Scientist: This site on an IPExxxVDY family protein from Flavobacteriales puts aromatic helix side chains beside a largely polar loop. How can a binder cover greasy rings while satisfying the hydrogen-bonding groups next door? We start with a 65-residue minibinder.

Target sequence: MAKVKHYTLDEIVEDDFSLIAIHSSCEGYYLAFLLNSHCKSSFVQSKNSKVSKQQMDYPFESYEWIDPINGIEIRIISNKHLIFQDENQKGSSLFDLPKTKELYLVKDLKDVDYIIKIKTGIETQLLLDKMESIVQISYRYLIDQSQLNLDLIKT

Starting binder sequence: SKTEEKIELLEEILQLLQYEKEKAESSKDKDEEEIAWLERKYAFAQEIYYQALEQLAELIKKQNQ

Structure prediction before any mutation:
Amino acid sequence: MAKVKHYTLDEIVEDDFSLIAIHSSCEGYYLAFLLNSHCKSSFVQSKNSKVSKQQMDYPFESYEWIDPINGIEIRIISNKHLIFQDENQKGSSLFDLPKTKELYLVKDLKDVDYIIKIKTGIETQLLLDKMESIVQISYRYLIDQSQLNLDLIKT
Amino acid sequence: SKTEEKIELLEEILQLLQYEKEKAESSKDKDEEEIAWLERKYAFAQEIYYQALEQLAELIKKQNQ
């Protein structure tokens, strides 16, 4: 008689998800393409303009793999967004303000390049294992979500 | 230059995917799921390719005034 493996199935509750940290110098489109090739995924570019009525656009570049038939909802989201400030085009005072400003999806993880949000569909360790063949990922790990500010990741 | 490198990489990717798609479509034992997966990869790469072409055109336009 086969024994059920170690633990009961983790229940996926609303707002429950797994996060994988990705360190890679690849641009986001190429990372998504590599994942599609190595992990048999179907990531496509997310449409940033779908945040209707909200005041601010979601500035972080993202890619999504949504397959309702197989119950898959996974996103790749850039952890960084650079804003180039052009302070002299208003014809006003010129101060030496920084020309760039960095926004972070998860401010506590500033060295992380991308975050993969797994809402449903793939066991997290399985996806981590599949990524081993992608040499362009220099480091990857499951994010411990305790003590992190995840306000920008939650819908 | 970065935009030009992206364009060149995407052209290579699109050529490879087209070849793989044609090979899969001509196979005696067609795998429709593999063909659909290759089509999605091609469509994704093509979308990024056209965005890169638009970026290059805007850069050239800016340089010419």
């Amino acid at each position: 008689m086969a024994k059920v493996k170690h633990y009961t199935l983790d229940e996926i509750v609303e707002d429950d998800f797994s996060l994988i940290a990705i360190h890679s110098s690849c641009e986001g489109y190429y990372l998504a393409f590599l994942l599609n090739s190595h992990c048999k995924s179907s990531f496509v570019q997310s449409k940033n303009s779908k945040v209707s009525k909200q005041q601010m656009d979601y500035p972080f570049e993202s890619y999504e793999w949504i397959d309702p038939i197989n119950g898959i909802e996974i996103r790749i989201i850039s952890n960084k967004h650079l804003i180039f400030q052009d302070e002299n085009q208003k014809g006003s005072s010129l101060f030496d303000l920084p020309k760039t400003k960095e926004l972070y999806l998860v401010k506590d993880l500033k060295d992380v390049d991308y975050i993969i949000k797994i809402k449903t569909g793939i066991e997290t360790q399985l996806l981590l294992d599949k990524m081993e063949s992608i040499v362009q990922i220099s480091y990857r790990y499951l994010i411990d979500q305790s003590q992190l500010n995840l306000d920008l990741i939650k819908t | 230059s970065k935009t030009e490198e992206k364009i060149e990489l995407l052209e290579e990717i699109l050529q490879l995917l087209q070849y793989e798609k044609e090979k899969a479509e001509s196979s005696k034992d067609k795998d429709e799921e593999e063909i659909a997966w290759l089509e999605r990869k091609y469509a994704f790469a093509q979308e990024i390719y056209y965005q890169a072409l638009e970026q290059l055109a805007e850069l050239i336009k800016k340089q010419n005034q």

Colleague: Its first helix lies against the target's Tyr29, Tyr30 and Phe33, while its second reaches both that helix and the loop from Lys40 to Gln45. All structures and binding changes here are computed, with none confirmed by measurement.

Scientist: Call the best design so far the template. What does W37H do to it?

Colleague: It is predicted to strengthen binding and becomes the template. In the second helix, Trp37 packs against the target's Lys40 and hydrogen-bonds to the Ser41 backbone. His37 keeps Lys40 but bonds to the Asn36 backbone instead. Binder Lys2 also gains a salt bridge to target Glu27, and binder Lys41 packs against target Ser37, while binder Phe44 loses target Gln45. The smaller ring may suit this polar edge better.

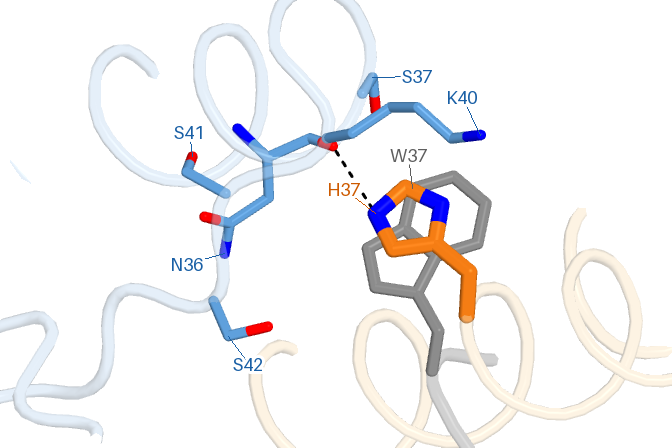
W37H near target Asn36, Lys40 and Ser41, with the old side chain gray, the new one orange and target residues blue. The close-ups each come from a single predicted structure, whose polar contacts are dashed; some don't hold up in repeat predictions, and the text doesn't count them.

Scientist: What about K2E + I13F + F44Y?

Colleague: That mutant is far inferior by the score, with no reliable binding mode. In the template, Lys2 pairs with the target's Glu27, Ile13 covers Tyr30 and Phe33, and Phe44 sits among Ala32, Phe33, Phe43, Val44 and Tyr63. Charge reversal, added bulk or a buried hydroxyl could each be responsible.

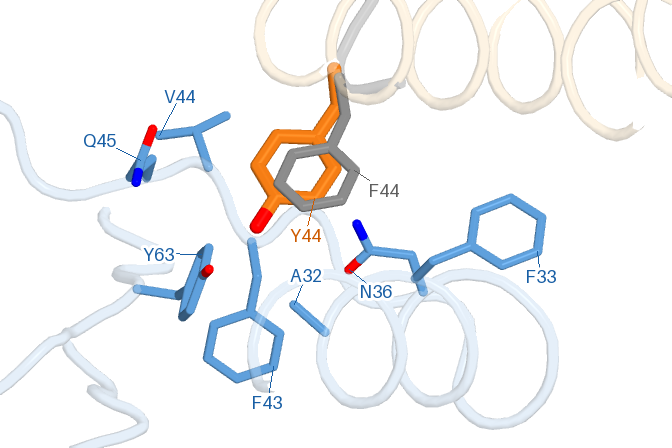
F44Y, laid onto the earlier pose, near target Ala32, Phe33, Val44 and Tyr63.

Scientist: And K6R, in the first helix?

Colleague: It is predicted to weaken binding. Arg6 packs against the target's Tyr29, as Lys6 does, and takes over the Glu27 salt bridge from binder Lys2. Binder Lys41 and Ile48 lose packing against target Ser37 and Gln45, respectively. The bridge is only exchanged, and these shifts don't clearly explain the decline.

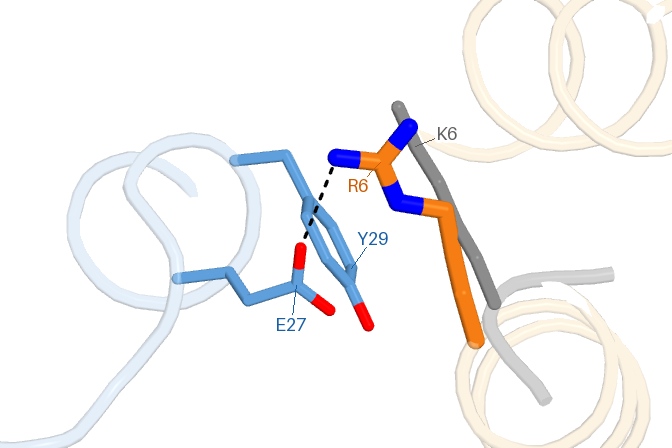
K6R beside target Glu27 and Tyr29.

Scientist: How does K6F + R40N + F44L fare?

Colleague: It is predicted to destabilize the complex greatly, and no trustworthy arrangement emerges. It alters Lys6 on the target's Tyr29, Arg40 with its hydrogen bond to Ser42, and the central Phe44. Asparagine may lack arginine's reach, and leucine may underfill the ring's space.

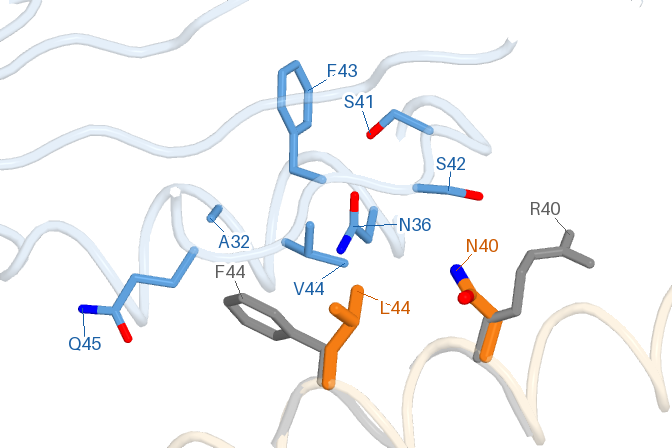
F44L and R40N, laid onto the earlier pose, near target Ala32, Ser42 and Val44.

Scientist: Suppose we take R40T + F44L + I48W.

Colleague: Predicted binding is greatly diminished, and the binder's placement is uncertain. Threonine may fall short of the target's Ser42, and tryptophan could crowd Tyr29 and Gln45, where binder Ile48 fits. F44L recurs, but never alone, so its share is unknown.

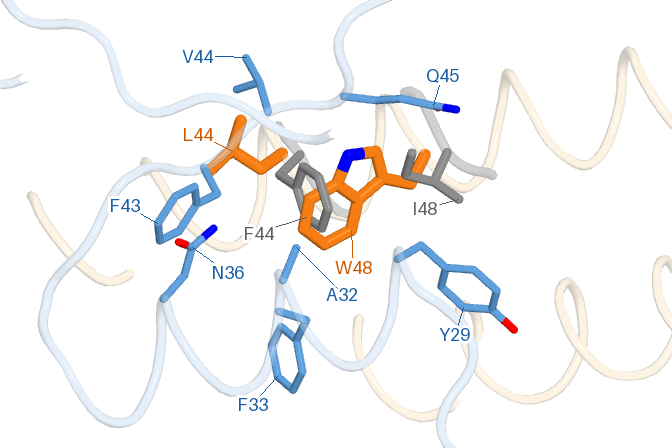
F44L and I48W near target Tyr29, Phe33, Val44 and Gln45.

Scientist: What happens with A45I?

Colleague: It is predicted to boost binding greatly, giving a new template. Ala45, in the second helix, has no steady contact, whereas Ile45 packs against the target's Phe33. The branched hydrocarbon probably fills a gap beside that ring. The gain comes despite binder Lys2 losing its bridge to target Glu27, and binder Lys41 and Ile48 losing packing against target Ser37 and Gln45, so those contacts look dispensable.

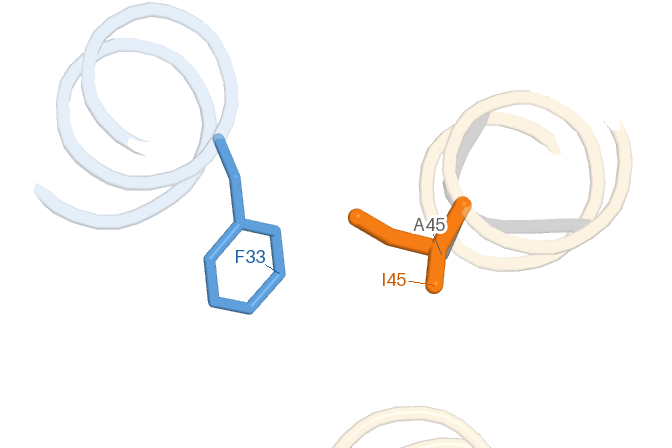
A45I beside target Phe33.

Scientist: How about L10E + F44Y + I48H?

Colleague: By the score it is far inferior, and the model cannot place it convincingly. Binder Leu10, Phe44 and Ile48 all touch the target's Tyr29 in this template. Each replacement brings a charged or polar group, which may be costly to strip of water there.

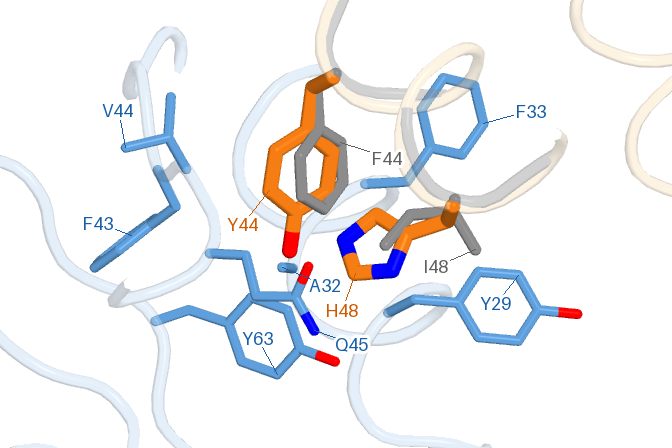
F44Y and I48H, laid onto the earlier pose, near target Tyr29, Phe33 and Tyr63.

Scientist: And K6L + R40V + F44V?

Colleague: That is predicted to weaken binding severely, leaving no dependable geometry. Valine's side chain cannot reproduce Arg40's hydrogen bond to the target's Ser42, and is much smaller than Phe44. Leucine also replaces Lys6 on target Tyr29. Greasiness alone seems insufficient without the right size and reach.

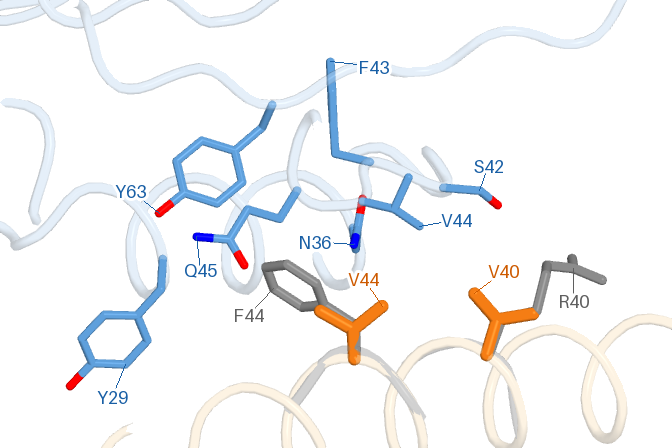
F44V and R40V, laid onto the earlier pose, near target Ser42, Val44 and Tyr63.

Scientist: What does E47D do?

Colleague: Predicted binding is essentially unchanged, so the template stays. The binder's Glu47 forms a salt bridge with the target's Lys47, while the shorter Asp47 only grazes target Gln45. That bridge seems to contribute little, perhaps because water competes for both charges.

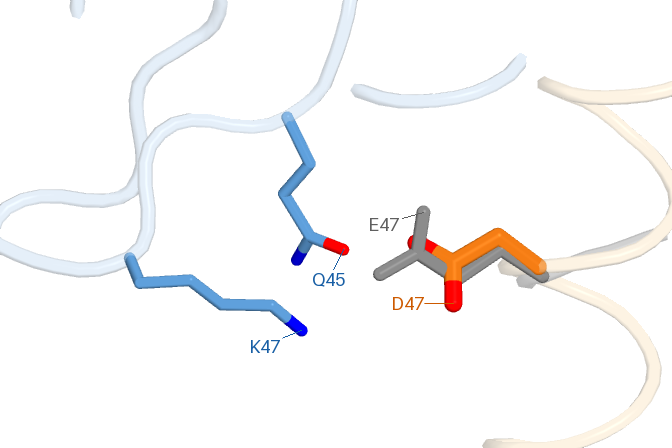
E47D near target Gln45 and Lys47.

Scientist: Then L10I + I13E + I48L?

Colleague: It is predicted to destabilize the complex sharply, with no credible docking. Two mutations reshape hydrocarbons touching the target's Tyr29, and I13E puts a carboxylate where isoleucine covers Tyr30 and Phe33. I suspect the charge, though this mutant doesn't isolate it.

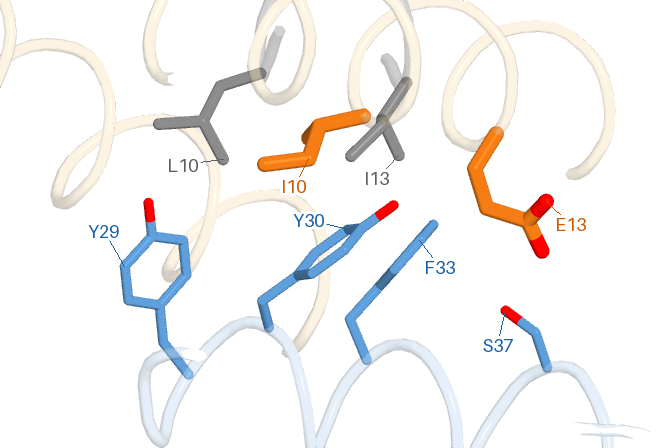
I13E and L10I near target Tyr29, Tyr30 and Phe33.

Scientist: What comes of K23Q + K41M + Q46E?

Colleague: It is predicted to stabilize the complex, and all three mutations enter the template. Lys41 packs against the target's Asn36 and hydrogen-bonds to Ser37, whereas Met41 packs against both. Binder Glu34 also gains a salt bridge to target Lys40. Binder positions 23 and 46 have no steady contact before or after. Methionine may fit without the cost of burying a charge, or the more negative binder may suit target Lys40, so the credit stays with the set.

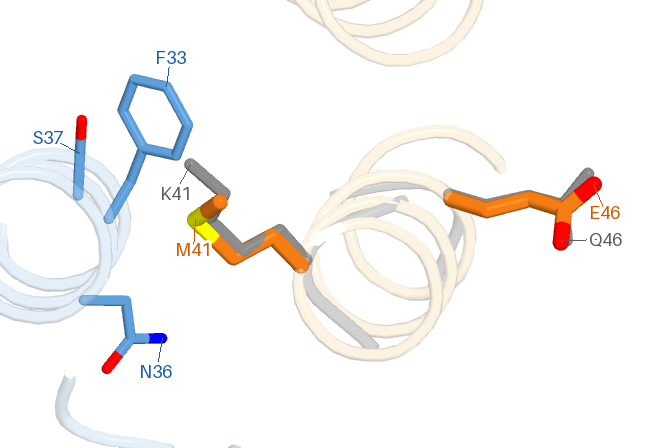
K41M and Q46E, with target Phe33, Asn36 and Ser37.

Scientist: And I13L?

Colleague: It scores about level, and Ile13 stays. Leucine covers the target's Tyr30 and Phe33 just as isoleucine does, suggesting that either branching pattern works at this size.

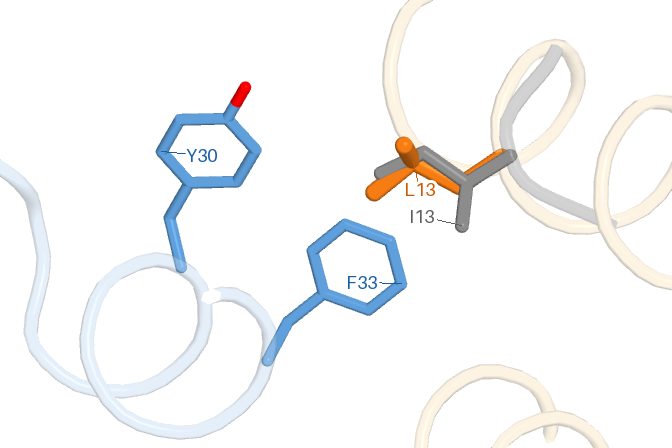
I13L beside target Tyr30 and Phe33.

Scientist: What about L10Y + R40Y + Q51Y?

Colleague: The mutant is predicted to diminish binding greatly, and its position is unresolved. Tyrosines replace Leu10 against the target's Tyr29, and Arg40 and Gln51, which hydrogen-bond to target Ser42 and Gln45. Rigid rings may be unable to adopt the geometry these flexible side chains provide.

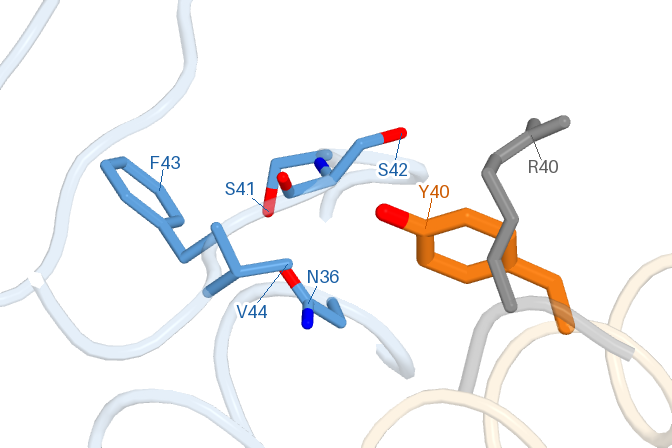
R40Y near target Ser41, Ser42 and Phe43.

Scientist: How does L9V + F44H + I45Y compare?

Colleague: It is far inferior by the score. Binder His44 touches the target's Val44 and Gln45, giving up Phe44's contacts with Tyr29, Ala32, Phe33 and Tyr63. Binder Tyr45 keeps target Phe33, adds Tyr29 and hydrogen-bonds to both backbones. Binder Val9 packs against target Tyr29 and Tyr30, and binder Ile13 gains Tyr29. At the loop, binder His37 leaves target Asn36 and Lys40 for Ser42, which binder Arg40 releases. The new contacts apparently cannot make up for the displaced central packing.

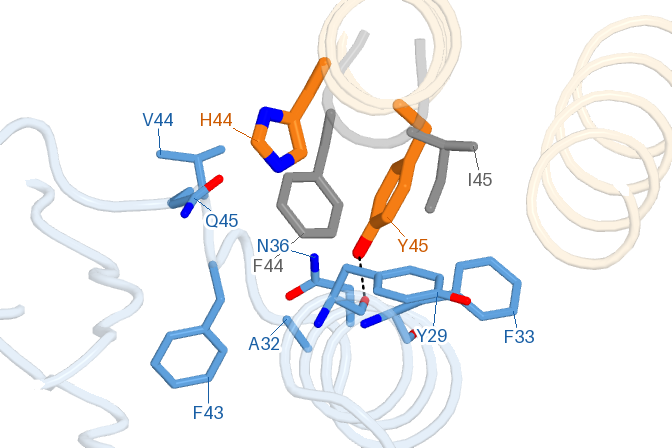
F44H and I45Y near target Tyr29, Ala32, Phe33 and Val44.

Scientist: And E47S?

Colleague: No appreciable change in binding is predicted, so Glu47 stays. In this template it only brushes the target's Gln45, and serine makes no steady contact. Its charge seems unnecessary.

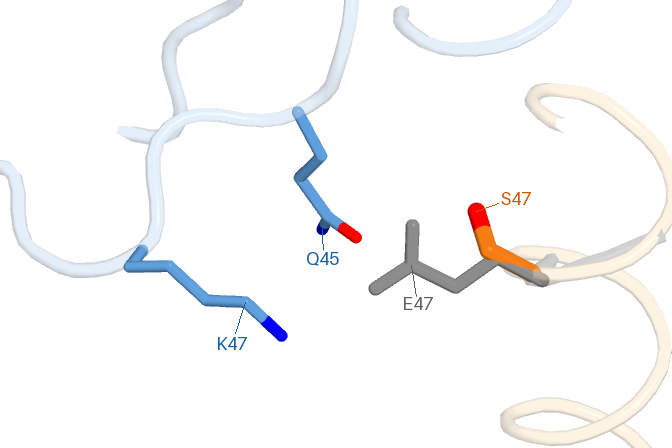
E47S near target Gln45 and Lys47.

Scientist: What does L9V do by itself?

Colleague: Predicted binding holds steady, and the template is kept. Leucine and valine both just skim the target's Tyr29, although binder Phe44 loses its contact with that ring. This suggests the earlier triple mutant suffers mainly from F44H, I45Y or both.

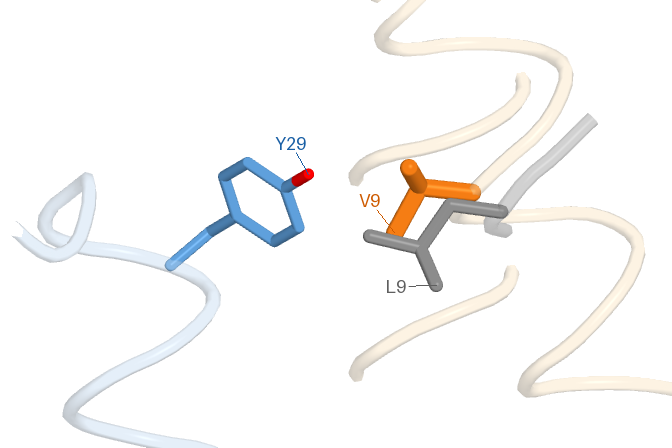
L9V beside target Tyr29.

Scientist: And K6R on the present template?

Colleague: It is about equal by the score and isn't adopted. Arg6 again keeps the target's Tyr29 and bridges to Glu27, this time with no losses elsewhere. In neither background does that bridge bring a predicted gain.

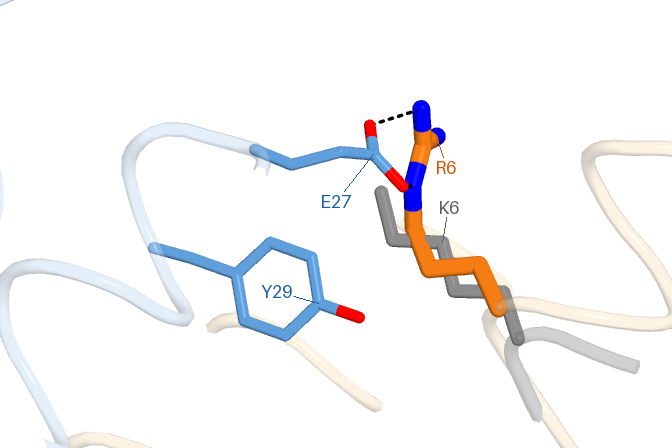
K6R with target Glu27 and Tyr29.

Scientist: What about K6F + L10Y + H37S?

Colleague: It is predicted to weaken binding drastically, with no well-defined complex. Two rings replace Lys6 and Leu10 and may crowd the target's Tyr29. Serine may also be too short to keep His37's contacts with target Asn36 and Lys40.

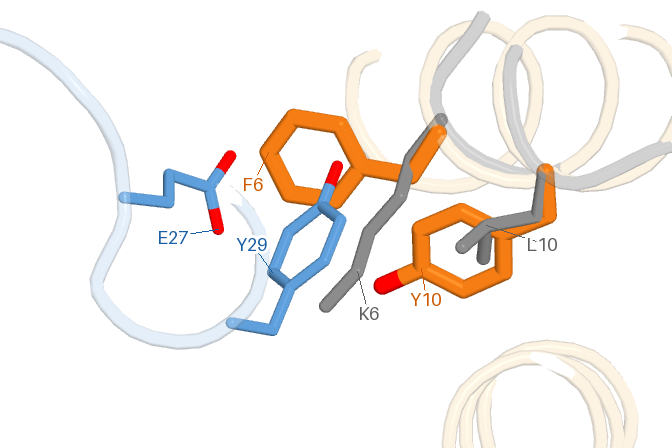
K6F and L10Y, laid onto the earlier pose, near target Glu27 and Tyr29.

Scientist: Which design comes out best overall?

Colleague: The one carrying K23Q + W37H + K41M + A45I + Q46E. It is far superior to the start by the score, and its interface is confidently predicted.

Final binder sequence: SKTEEKIELLEEILQLLQYEKEQAESSKDKDEEEIAHLERMYAFIEEIYYQALEQLAELIKKQNQ

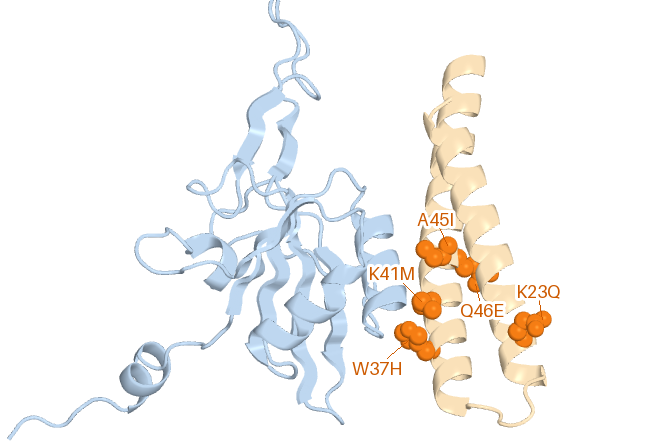
The final complex, with the target pale blue, the binder pale orange and side chains that differ from the start as orange spheres.

Scientist: So what does this target want from a binder?

Colleague: The predictions favor close hydrophobic cover for its aromatic helix. Binder Phe44 is central, touching the target's Tyr29, Ala32, Phe33, Val44 and Tyr63. Binder Ile45 and Leu17 cover target Phe33, isoleucine or leucine at binder position 13 covers Tyr30 and Phe33, and binder Lys6, Leu10 and Ile48 surround Tyr29.

Toward the loop, they favor binder His37 bonding to the target's Asn36 backbone, with Met41, adopted as part of a set, packing against target Asn36 and Ser37. Binder Arg40, Gln51 and Glu34 supply polar partners for target Ser42, Gln45 and Lys40, respectively. Binder positions 9 and 47 tolerate the smaller residues tried, and salt bridges to target Glu27 or Lys47 offer little.

They argue against replacing binder Phe44 or Arg40, or putting charges or large rings at binder positions 10, 13 and 48, though those warnings all rest on combined mutations.